The target is an N-acetyltransferase domain-containing protein from Intrasporangiaceae, and the binder was a nanobody. Every structure and binding outcome here was computed, not measured.

Target sequence: MPSESQPLVTPIGPDDREWVANILVQEWTSTAVARRGELVEAAGLPGYVARLGGRPVGLVLVDVRDREYEVVAISTTAQRRGIGRALMERCFAEARATACRRVWLVTTNNNIAAIAFYQHVGMDLQALHRHAVRMSRSLKPTIPLRGATGVAIDHELEFELLLPS

Starting nanobody: QVQLVESGGGLVQPGGSLRLSCAASGIEFGYAAAGWYRQAPGKQRELVARSPPNVSPFYADSVKGRFTISRDNDKSTVYLQMNSLKPEDTAVYYCNIRDVLYSNGPGDASWGQGTQVTVSS

The two are predicted to dock like this:
């Protein structure tokens, strides 16, 4: 039974592109994502949209290089882990099907919800990149010094899911 | 510690107006995305309007043209001007502040306690 409680996850198509760009501006203040010393234009990246009852409620954008499957951006409008999990599980399935060595991503030290979420979906902390946000902020000056809760935004945390070869 | 206090809700006749306010403290408001969500009894919380810093606001289709979100960064306050109210707008309205994210994930968000808006015919 397709139910409104279970999201439908499909590849991003041309009709989704305006919505994707709007979410990036809404959540990241631009369509560019800064991480690991690089500024990545994300609005055109491949990925998936999650829908409930036909309404888009989440997205994930990915970049694959040298069998390394990066989740560049993930966002949900419903704030439910079930939607984020569905998007990540689709990414894991694609990375396995295309023989990637791992799925990886970066979040920041202030994003406690993300840190918990990635571990709950089976990823593990691979590295702490101390003070890496300083370079990212030089590329994207809108990155604030502190999060809304007052925690300094200063470090990048790299999470990964290793895939069998 | 982040605190969000909503005000301005109440009972109003259809076609009336209300102005909601949300005062924020303990946050870097100027770099935060501020927004309003609403939840009617038995329904899921839904986005009403969102004001990222330095870009045009976003509105749900159901309120476009009737509601206006605005912000005053000096007072760390976000407002929702609600005109031409309908019974369907009856809900608890929640203020939401969310980091401008550099990074992946659902992001930490701060929520207010909510303010009731009732549009009674």
């Amino acid at each position: 039974m397709p139910s409104e409680s279970q999201p439908l996850v499909t590849p991003i198509g041309p009709d989704d592109r305006e919505w994707v760009a709007n979410i990036l501006v809404q959540e990241w203040t631009s369509t560019a994502v800064a991480r690991r010393g690089e500024l990545v234009e994300a609005a055109g990246l491949p990925g998936y949209v999650a829908r409930l009852g036909g309404r888009p409620v989440g997205l994930v954008l990915v970049d694959v290089r040298d069998r390394e499957y990066e989740v560049v951006a993930i966002s949900t409008t419903a704030q439910r882990r079930g939607i984020g999990r569905a998007l990540m599980e689709r990414c894991f399935a694609e990375a396995r099907a295309t023989a990637c060595r791992r799925v990886w991503l970066v979040t920041t030290n202030n994003n406690i919800a993300a840190i918990a979420f990635y571990q709950h979906v089976g990823m593990d902390l691979q590295a702490l990149h101390r003070h890496a946000v300083r370079m990212s902020r030089s590329l994207k000056p809108t990155i604030p010094l502190r999060g809304a809760t007052g925690v300094a935004i200063d470090h990048e945390l790299e999470f990964e899911l290793l895939l069998p070869s | 510690q982040v605190q969000l206090v909503e005000s301005g809700g109440g009972l109003v006749q259809p076609g009336g107006s209300l102005r909601l306010s949300c005062a924020a403290s303990g946050i870097e408001f100027g770099y935060a995305a501020a927004g309003w969500y609403r939840q009617a009894p038995g329904k899921q919380r839904e986005l009403v309007a969102r004001s990222p810093p330095n870009v045009s606001p976003f509105y749900a289709d159901s309120v476009k043209g009737r509601f206006t979100i605005s912000r005053d960064n000096d007072k760390s306050t976000v407002y929702l001007q609600m005109n031409s109210l309908k019974p369907e707008d009856t809900a608890v309205y929640y203020c939401n502040i969310r980091d401008v994210l550099y990074s992946n994930g659902p992001g930490d968000a701060s929520w207010g306690q909510g303010t009731q808006v009732t549009v009674s015919s």

Residues are numbered sequentially along each chain, not by an antibody scheme. The site combined a target helix ending at W28, strands around V72 and V106, a helix carrying F117, and a loop around I143 and A148. The nanobody's CDR3 loop made most of the contacts.

## Variant 1: along CDR3

The first substitutions were D99E, Y102F and S103G. Predicted verdict: neutral. E99 added a hydrogen bond to target N110 and F102 reached target P144, while G103 traded serine's bonds to target T107 and T108 for a backbone bond to target W28. The gains and losses may have cancelled.

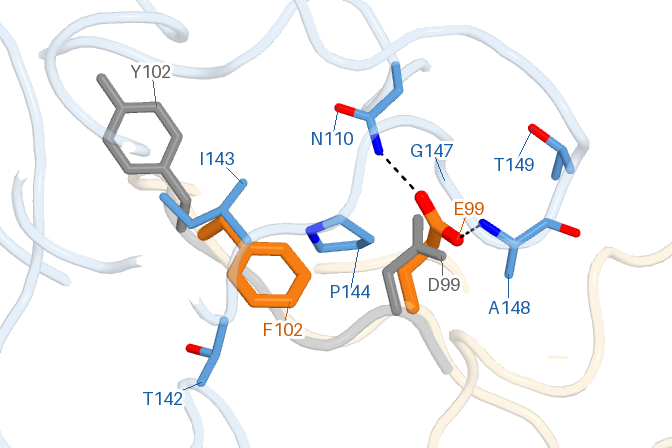
Y102F and D99E near target N110, I143 and A148, with old side chains gray, new ones orange and target residues blue. These views use one predicted model apiece and draw its polar contacts as dashes; the text goes by what most predictions agree on, which may be fewer bonds.

## Variant 2: larger side chains

For D99R, S103V and N104Y, the predicted binding outlook was strongly negative. No reliable pose emerged. N104 had hydrogen-bonded to the target's backbone from V71 to I74, where tyrosine may not fit, though any of the three substitutions could be responsible.

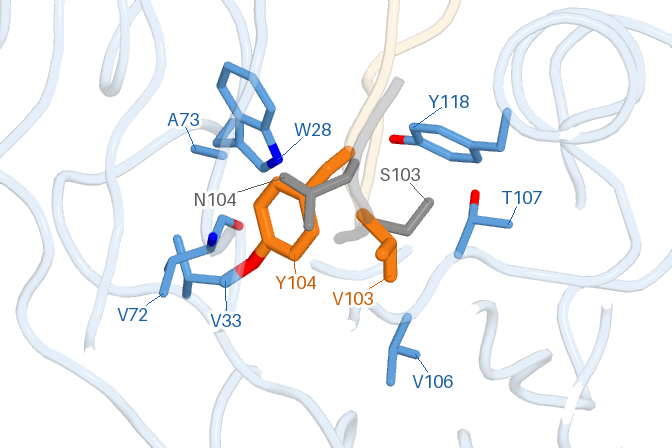
N104Y and S103V with target W28, V72, A73 and V106.

## Variant 3: glycine in CDR1

With E28G, the modelled interaction was essentially unaffected. The glutamate had only grazed target R146 and G147. Glycine made a backbone bond to target A148, while binder D99 lost its packing against target G147.

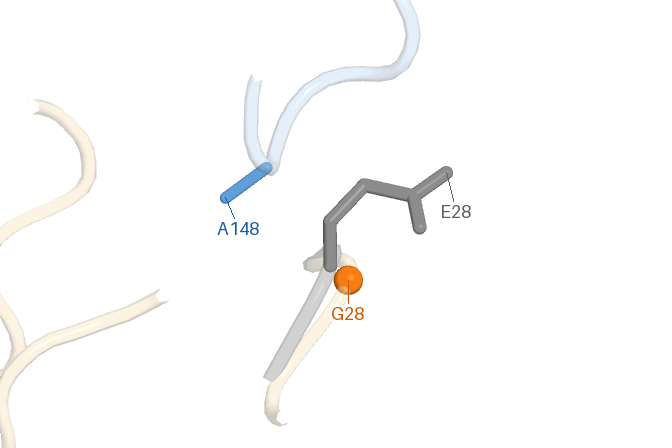
E28G beside target A148, with the old binder laid onto the new pose.

## Variant 4: CDR1 and CDR3

Y31A, G105S and P106L were predicted to leave binding about the same. A31 still touched target P144, and L106 kept target F117 but lost A114. Position 105's bond to target Y118 and S103's contacts with target T107 disappeared; why this cost so little is unclear.

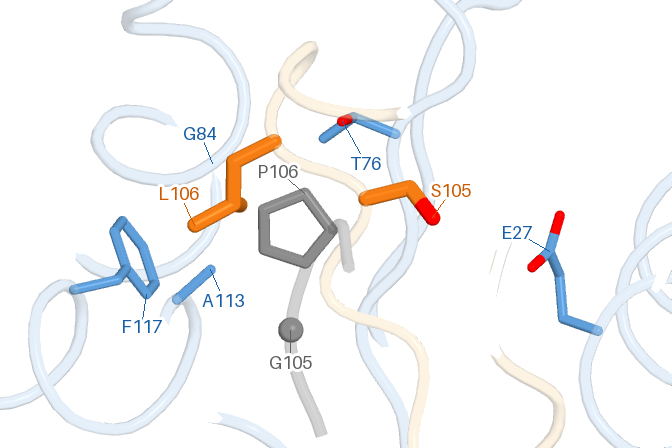
P106L and G105S near target T76 and F117, with the old binder laid onto the new pose.

## Variant 5: leucine at 58

Next came F58L. Predicted verdict: neutral. Leucine lost the ring's contact with target N22 but kept Q26, suggesting that N22 contributed little.

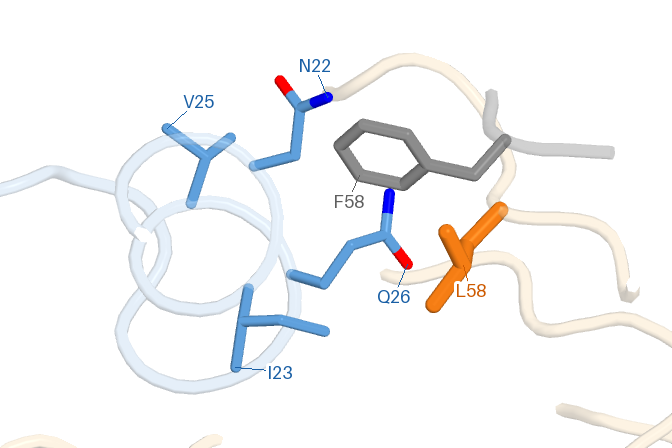
F58L with target N22, V25 and Q26.

## Variant 6: tyrosine at 103

For S103Y, the computed outlook was neutral. Tyrosine gave up serine's hydrogen bonds to target T107 and T108, bonded to target S136 and E156 instead, and packed more widely. There was evidently room for a ring, but no net reward. The starting nanobody remained the best design so far.

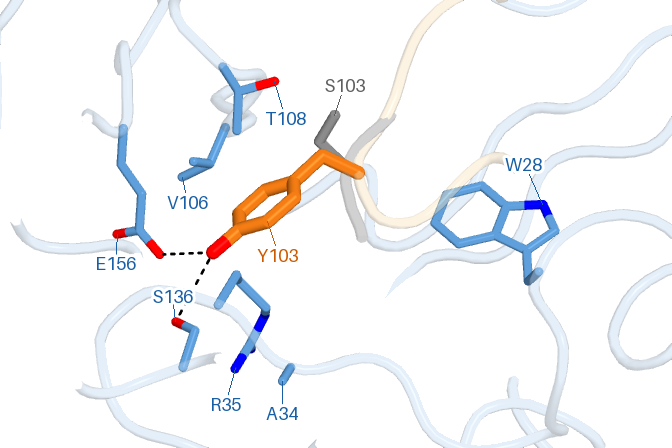
S103Y with target R35, V106, S136 and E156.

## Variant 7: CDR2 and CDR3

With F58W, D99E and Y102I, the modelled interaction benefited. Y102 had packed only on target I143; isoleucine also reached target T108 and I153, and its backbone bonded to target W28. W58 rested on target Q26 and E99 kept aspartate's contacts, while binder R50 lost its salt bridge to target E27.

A branched hydrophobic side chain plausibly suited this largely nonpolar patch, although the three substitutions share the credit. This became the best design so far.

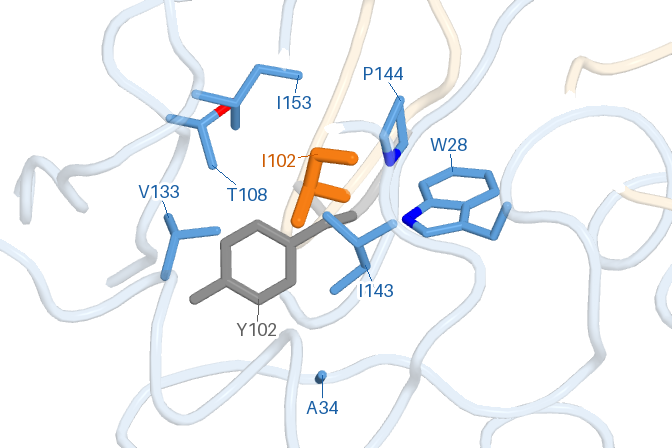
Y102I with target W28, T108, I143 and I153.

## Variant 8: two valines and a lysine

Y31V, I102V and G105K were predicted to weaken binding greatly. The complex had no dependable pose. Lysine may have crowded the spot where G105 bonded to target Y118, and the valines may have thinned the packing, but these effects cannot be separated.

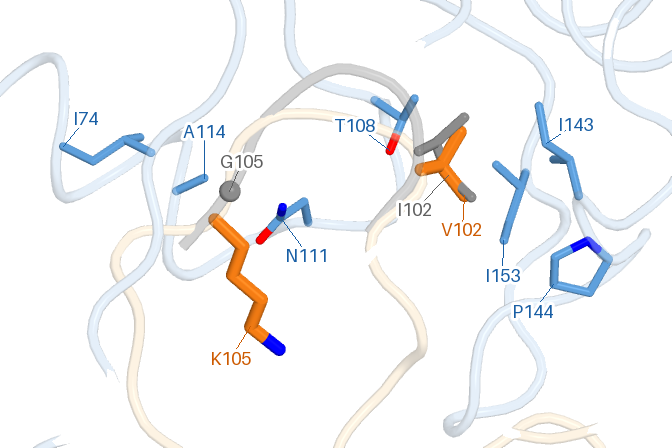
I102V and G105K with target I74, N111, I143 and I153.

## Variant 9: phenylalanine at 106

P106F was tried alone. Predicted verdict: a gain. Like proline, phenylalanine packed on target A114 and F117 and made a backbone bond to target N111. Nearby, binder N104 gained bonds to the backbone of target V72 and V106. The ring may have covered the hydrophobic helix face better, or removing proline may have let the loop settle. The substitution was carried forward.

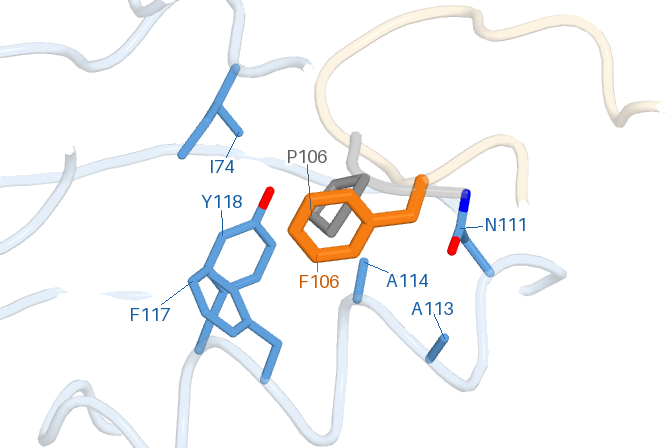
P106F with target I74, N111, A114 and F117.

## Variant 10: smaller side chains

For I27V, E28D and F106T, the predicted outlook was negative. V27 packed on target A148, and D28 kept glutamate's contacts. T106 added a hydrogen bond to target N111 but no longer touched target F117, and that lost hydrophobic contact is the likeliest cause.

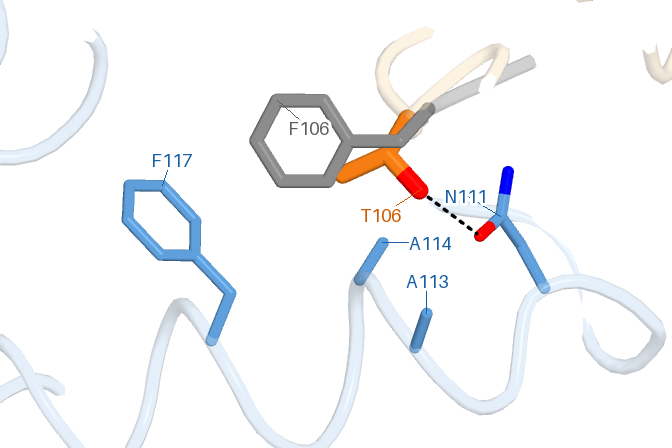
F106T with target N111, A114 and F117.

## Variant 11: polar substitutions

With G30R, R98S and S103N, the computed interaction improved. Position 30 made no lasting contact before or after, and S98 gave up arginine's salt bridge to target E27. N103 bonded to the backbone of target A34, where serine had bonded to that of target V106. Binder R50, N104 and D108 gained bonds to target Q26, Y118 and Q79, respectively.

These bonds may have outweighed the salt bridge, though no substitution was isolated. All three joined the best design so far.

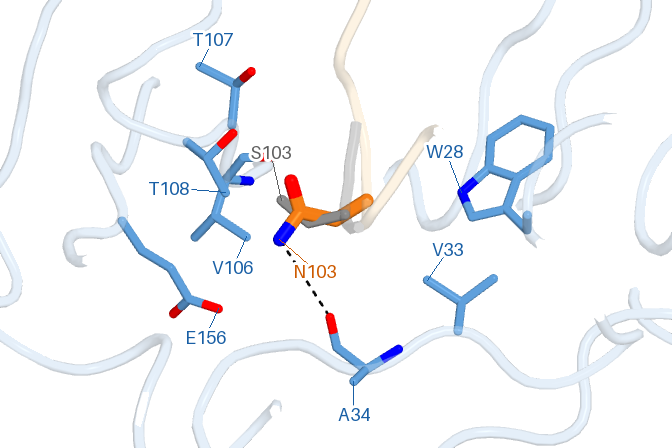
S103N with target W28, A34 and V106.

## Variant 12: added charges

P53R, L101K and N104D were predicted to weaken binding sharply. R53, like proline, hardly met the target, and K101 added a salt bridge to target E27. D104 bonded to target T107, N111 and Y118 but lost asparagine's bonds to the strand backbones. That loss is a plausible cause: asparagine's amide can donate hydrogen bonds to backbone carbonyls, whereas charged aspartate cannot.

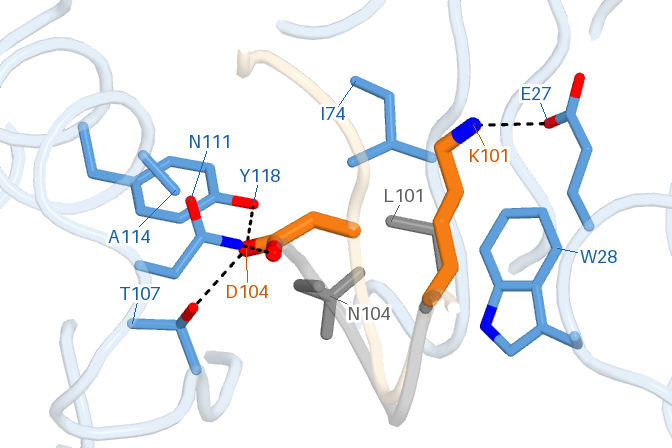
N104D and L101K with target E27, T107, N111 and Y118.

## Variant 13: back to 58

The next substitution was W58L. Predicted verdict: neutral. Leucine kept target Q26 and added V25, and binder R50 regained its salt bridge to target E27. As with F58L, a ring seemed unnecessary here. W58 stayed.

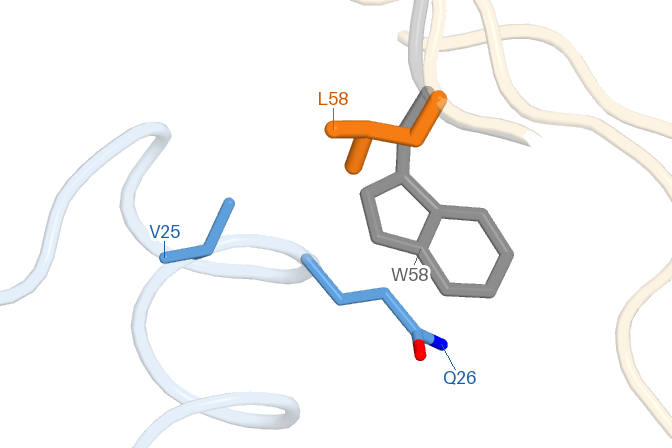
W58L with target V25 and Q26.

## Variant 14: hydrophobic swaps

For Y31L, A32W and I102F, the modelled binding outlook was negative. L31 and W32 both packed on target A148, while binder E28 exchanged its backbone bond there for a salt bridge to target R146. F102 added target P144 but lost the backbone bond to target W28. The extra packing may not have repaid those backbone bonds.

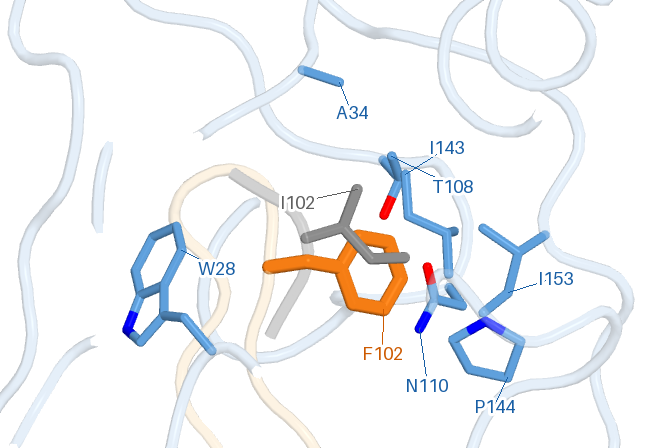
I102F with target W28, T108, I143 and P144.

## Variant 15: two rings and a valine

With Y31F, W58V and I102F, the predicted interaction suffered badly. F31 and V58 kept their partners, target R146 and Q26. Both F102 and N103 lost their backbone bonds to target W28, hinting that the ring displaced the loop. Phenylalanine had been tolerated in variant 1, but there it replaced tyrosine and had glycine beside it. The contacts do not fully explain so large a drop.

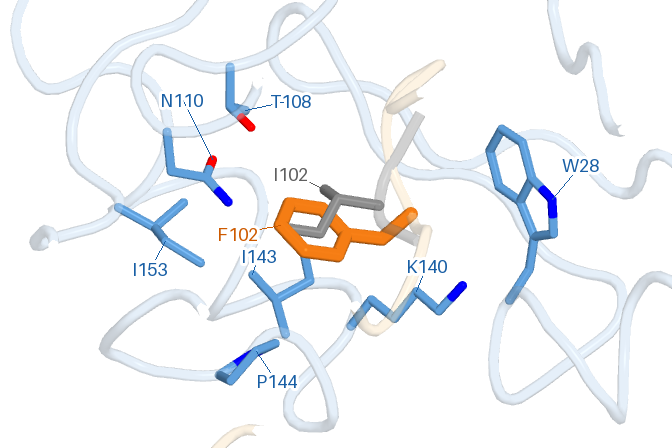
I102F with target W28, T108, I143 and I153.

## Variant 16: serine at 106

F106S was predicted to weaken binding. Phenylalanine had packed on target I74, A114 and F117, whereas serine only brushed target I74 and T76 and lost the backbone bond to target N111. As a lone substitution, it supported the idea that this surface favors a large hydrophobic partner.

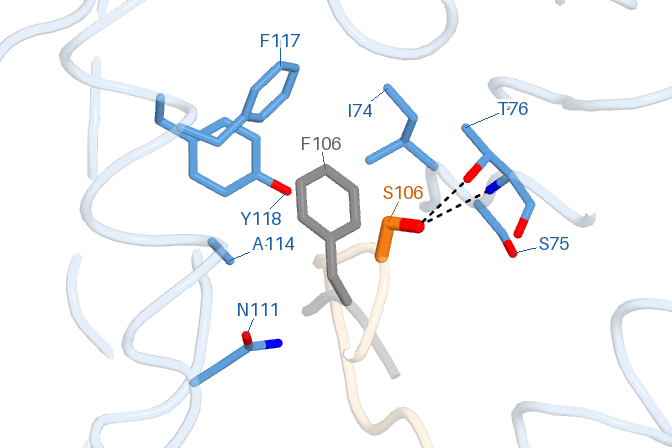
F106S with target I74, T76, A114 and F117.

## Variant 17: threonine at 102

I102T followed. Predicted verdict: a loss. Threonine hydrogen-bonded to target T108 and still touched I143, but lost the packing on target T108 and I153 and the backbone bond to target W28. Both side chains are branched, so isoleucine's size and hydrophobicity probably mattered.

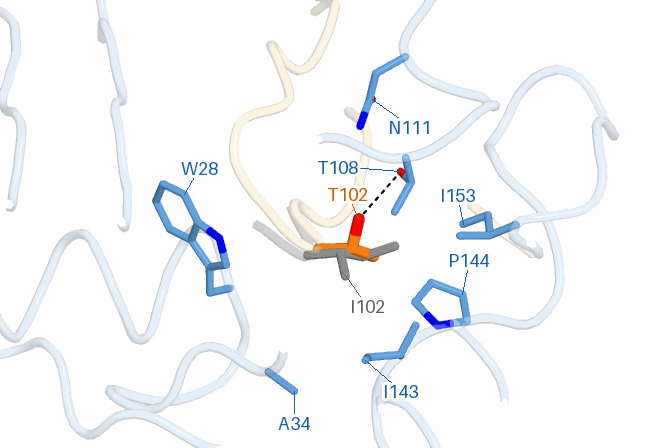
I102T with target W28, T108, I143 and I153.

## Variant 18: threonine at 99

For E99T, the computed outlook was neutral. Threonine packed less on target A148 but kept the hydrogen bond to its backbone, suggesting that a negative charge was not required. E99 stayed.

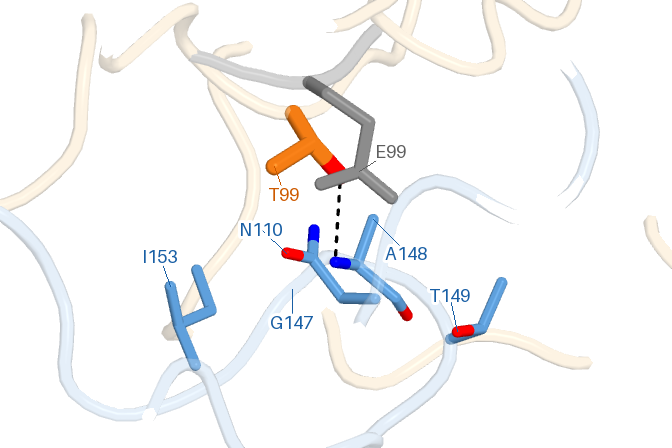
E99T with target G147, A148 and T149.

## What the target wants

The best design overall was variant 11, which carried G30R, F58W, R98S, D99E, Y102I, S103N and P106F. It had a confidently modelled interface and was predicted to bind far better than the starting nanobody.

Final nanobody: QVQLVESGGGLVQPGGSLRLSCAASGIEFRYAAAGWYRQAPGKQRELVARSPPNVSPWYADSVKGRFTISRDNDKSTVYLQMNSLKPEDTAVYYCNISEVLINNGFGDASWGQGTQVTVSS

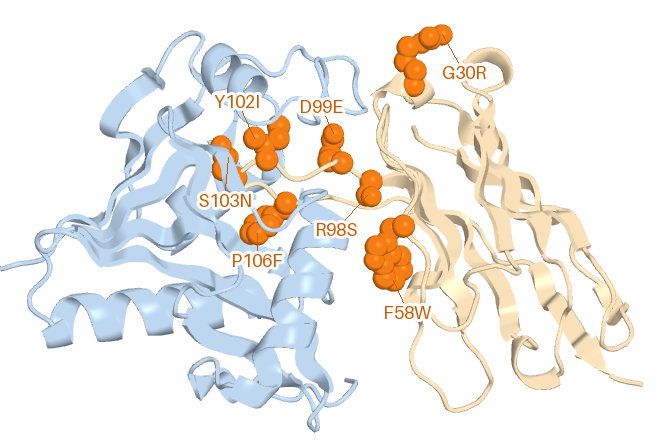
The final complex, with the target pale blue, the binder pale orange and side chains that differ from the start as orange spheres.

The predictions favor an interface carried by CDR3, with hydrophobic side chains flanking a polar center. They favor isoleucine at binder position 102, against target T108, I143 and I153, and phenylalanine at 106, against target I74, A114 and F117. Between them, N104 bonded to the target's strand backbones, while the backbone of binder residues 101 to 103 held target E27 and W28.

Other positions looked more forgiving. Binder position 58 accepted phenylalanine, tryptophan or leucine against target Q26. Position 99 reached the backbone of target A148 with aspartate, glutamate or threonine. Position 103 ended as asparagine but had tolerated serine, glycine and tyrosine.

The predictions argue against small polar side chains at 102 or 106. They also caution against replacing N104, putting lysine at 105 or swapping I102 for phenylalanine, although those were only tried alongside other substitutions. Salt bridges to target E27 appeared dispensable, so the models favor preserving the backbone hydrogen bonds and hydrophobic packing over adding charge.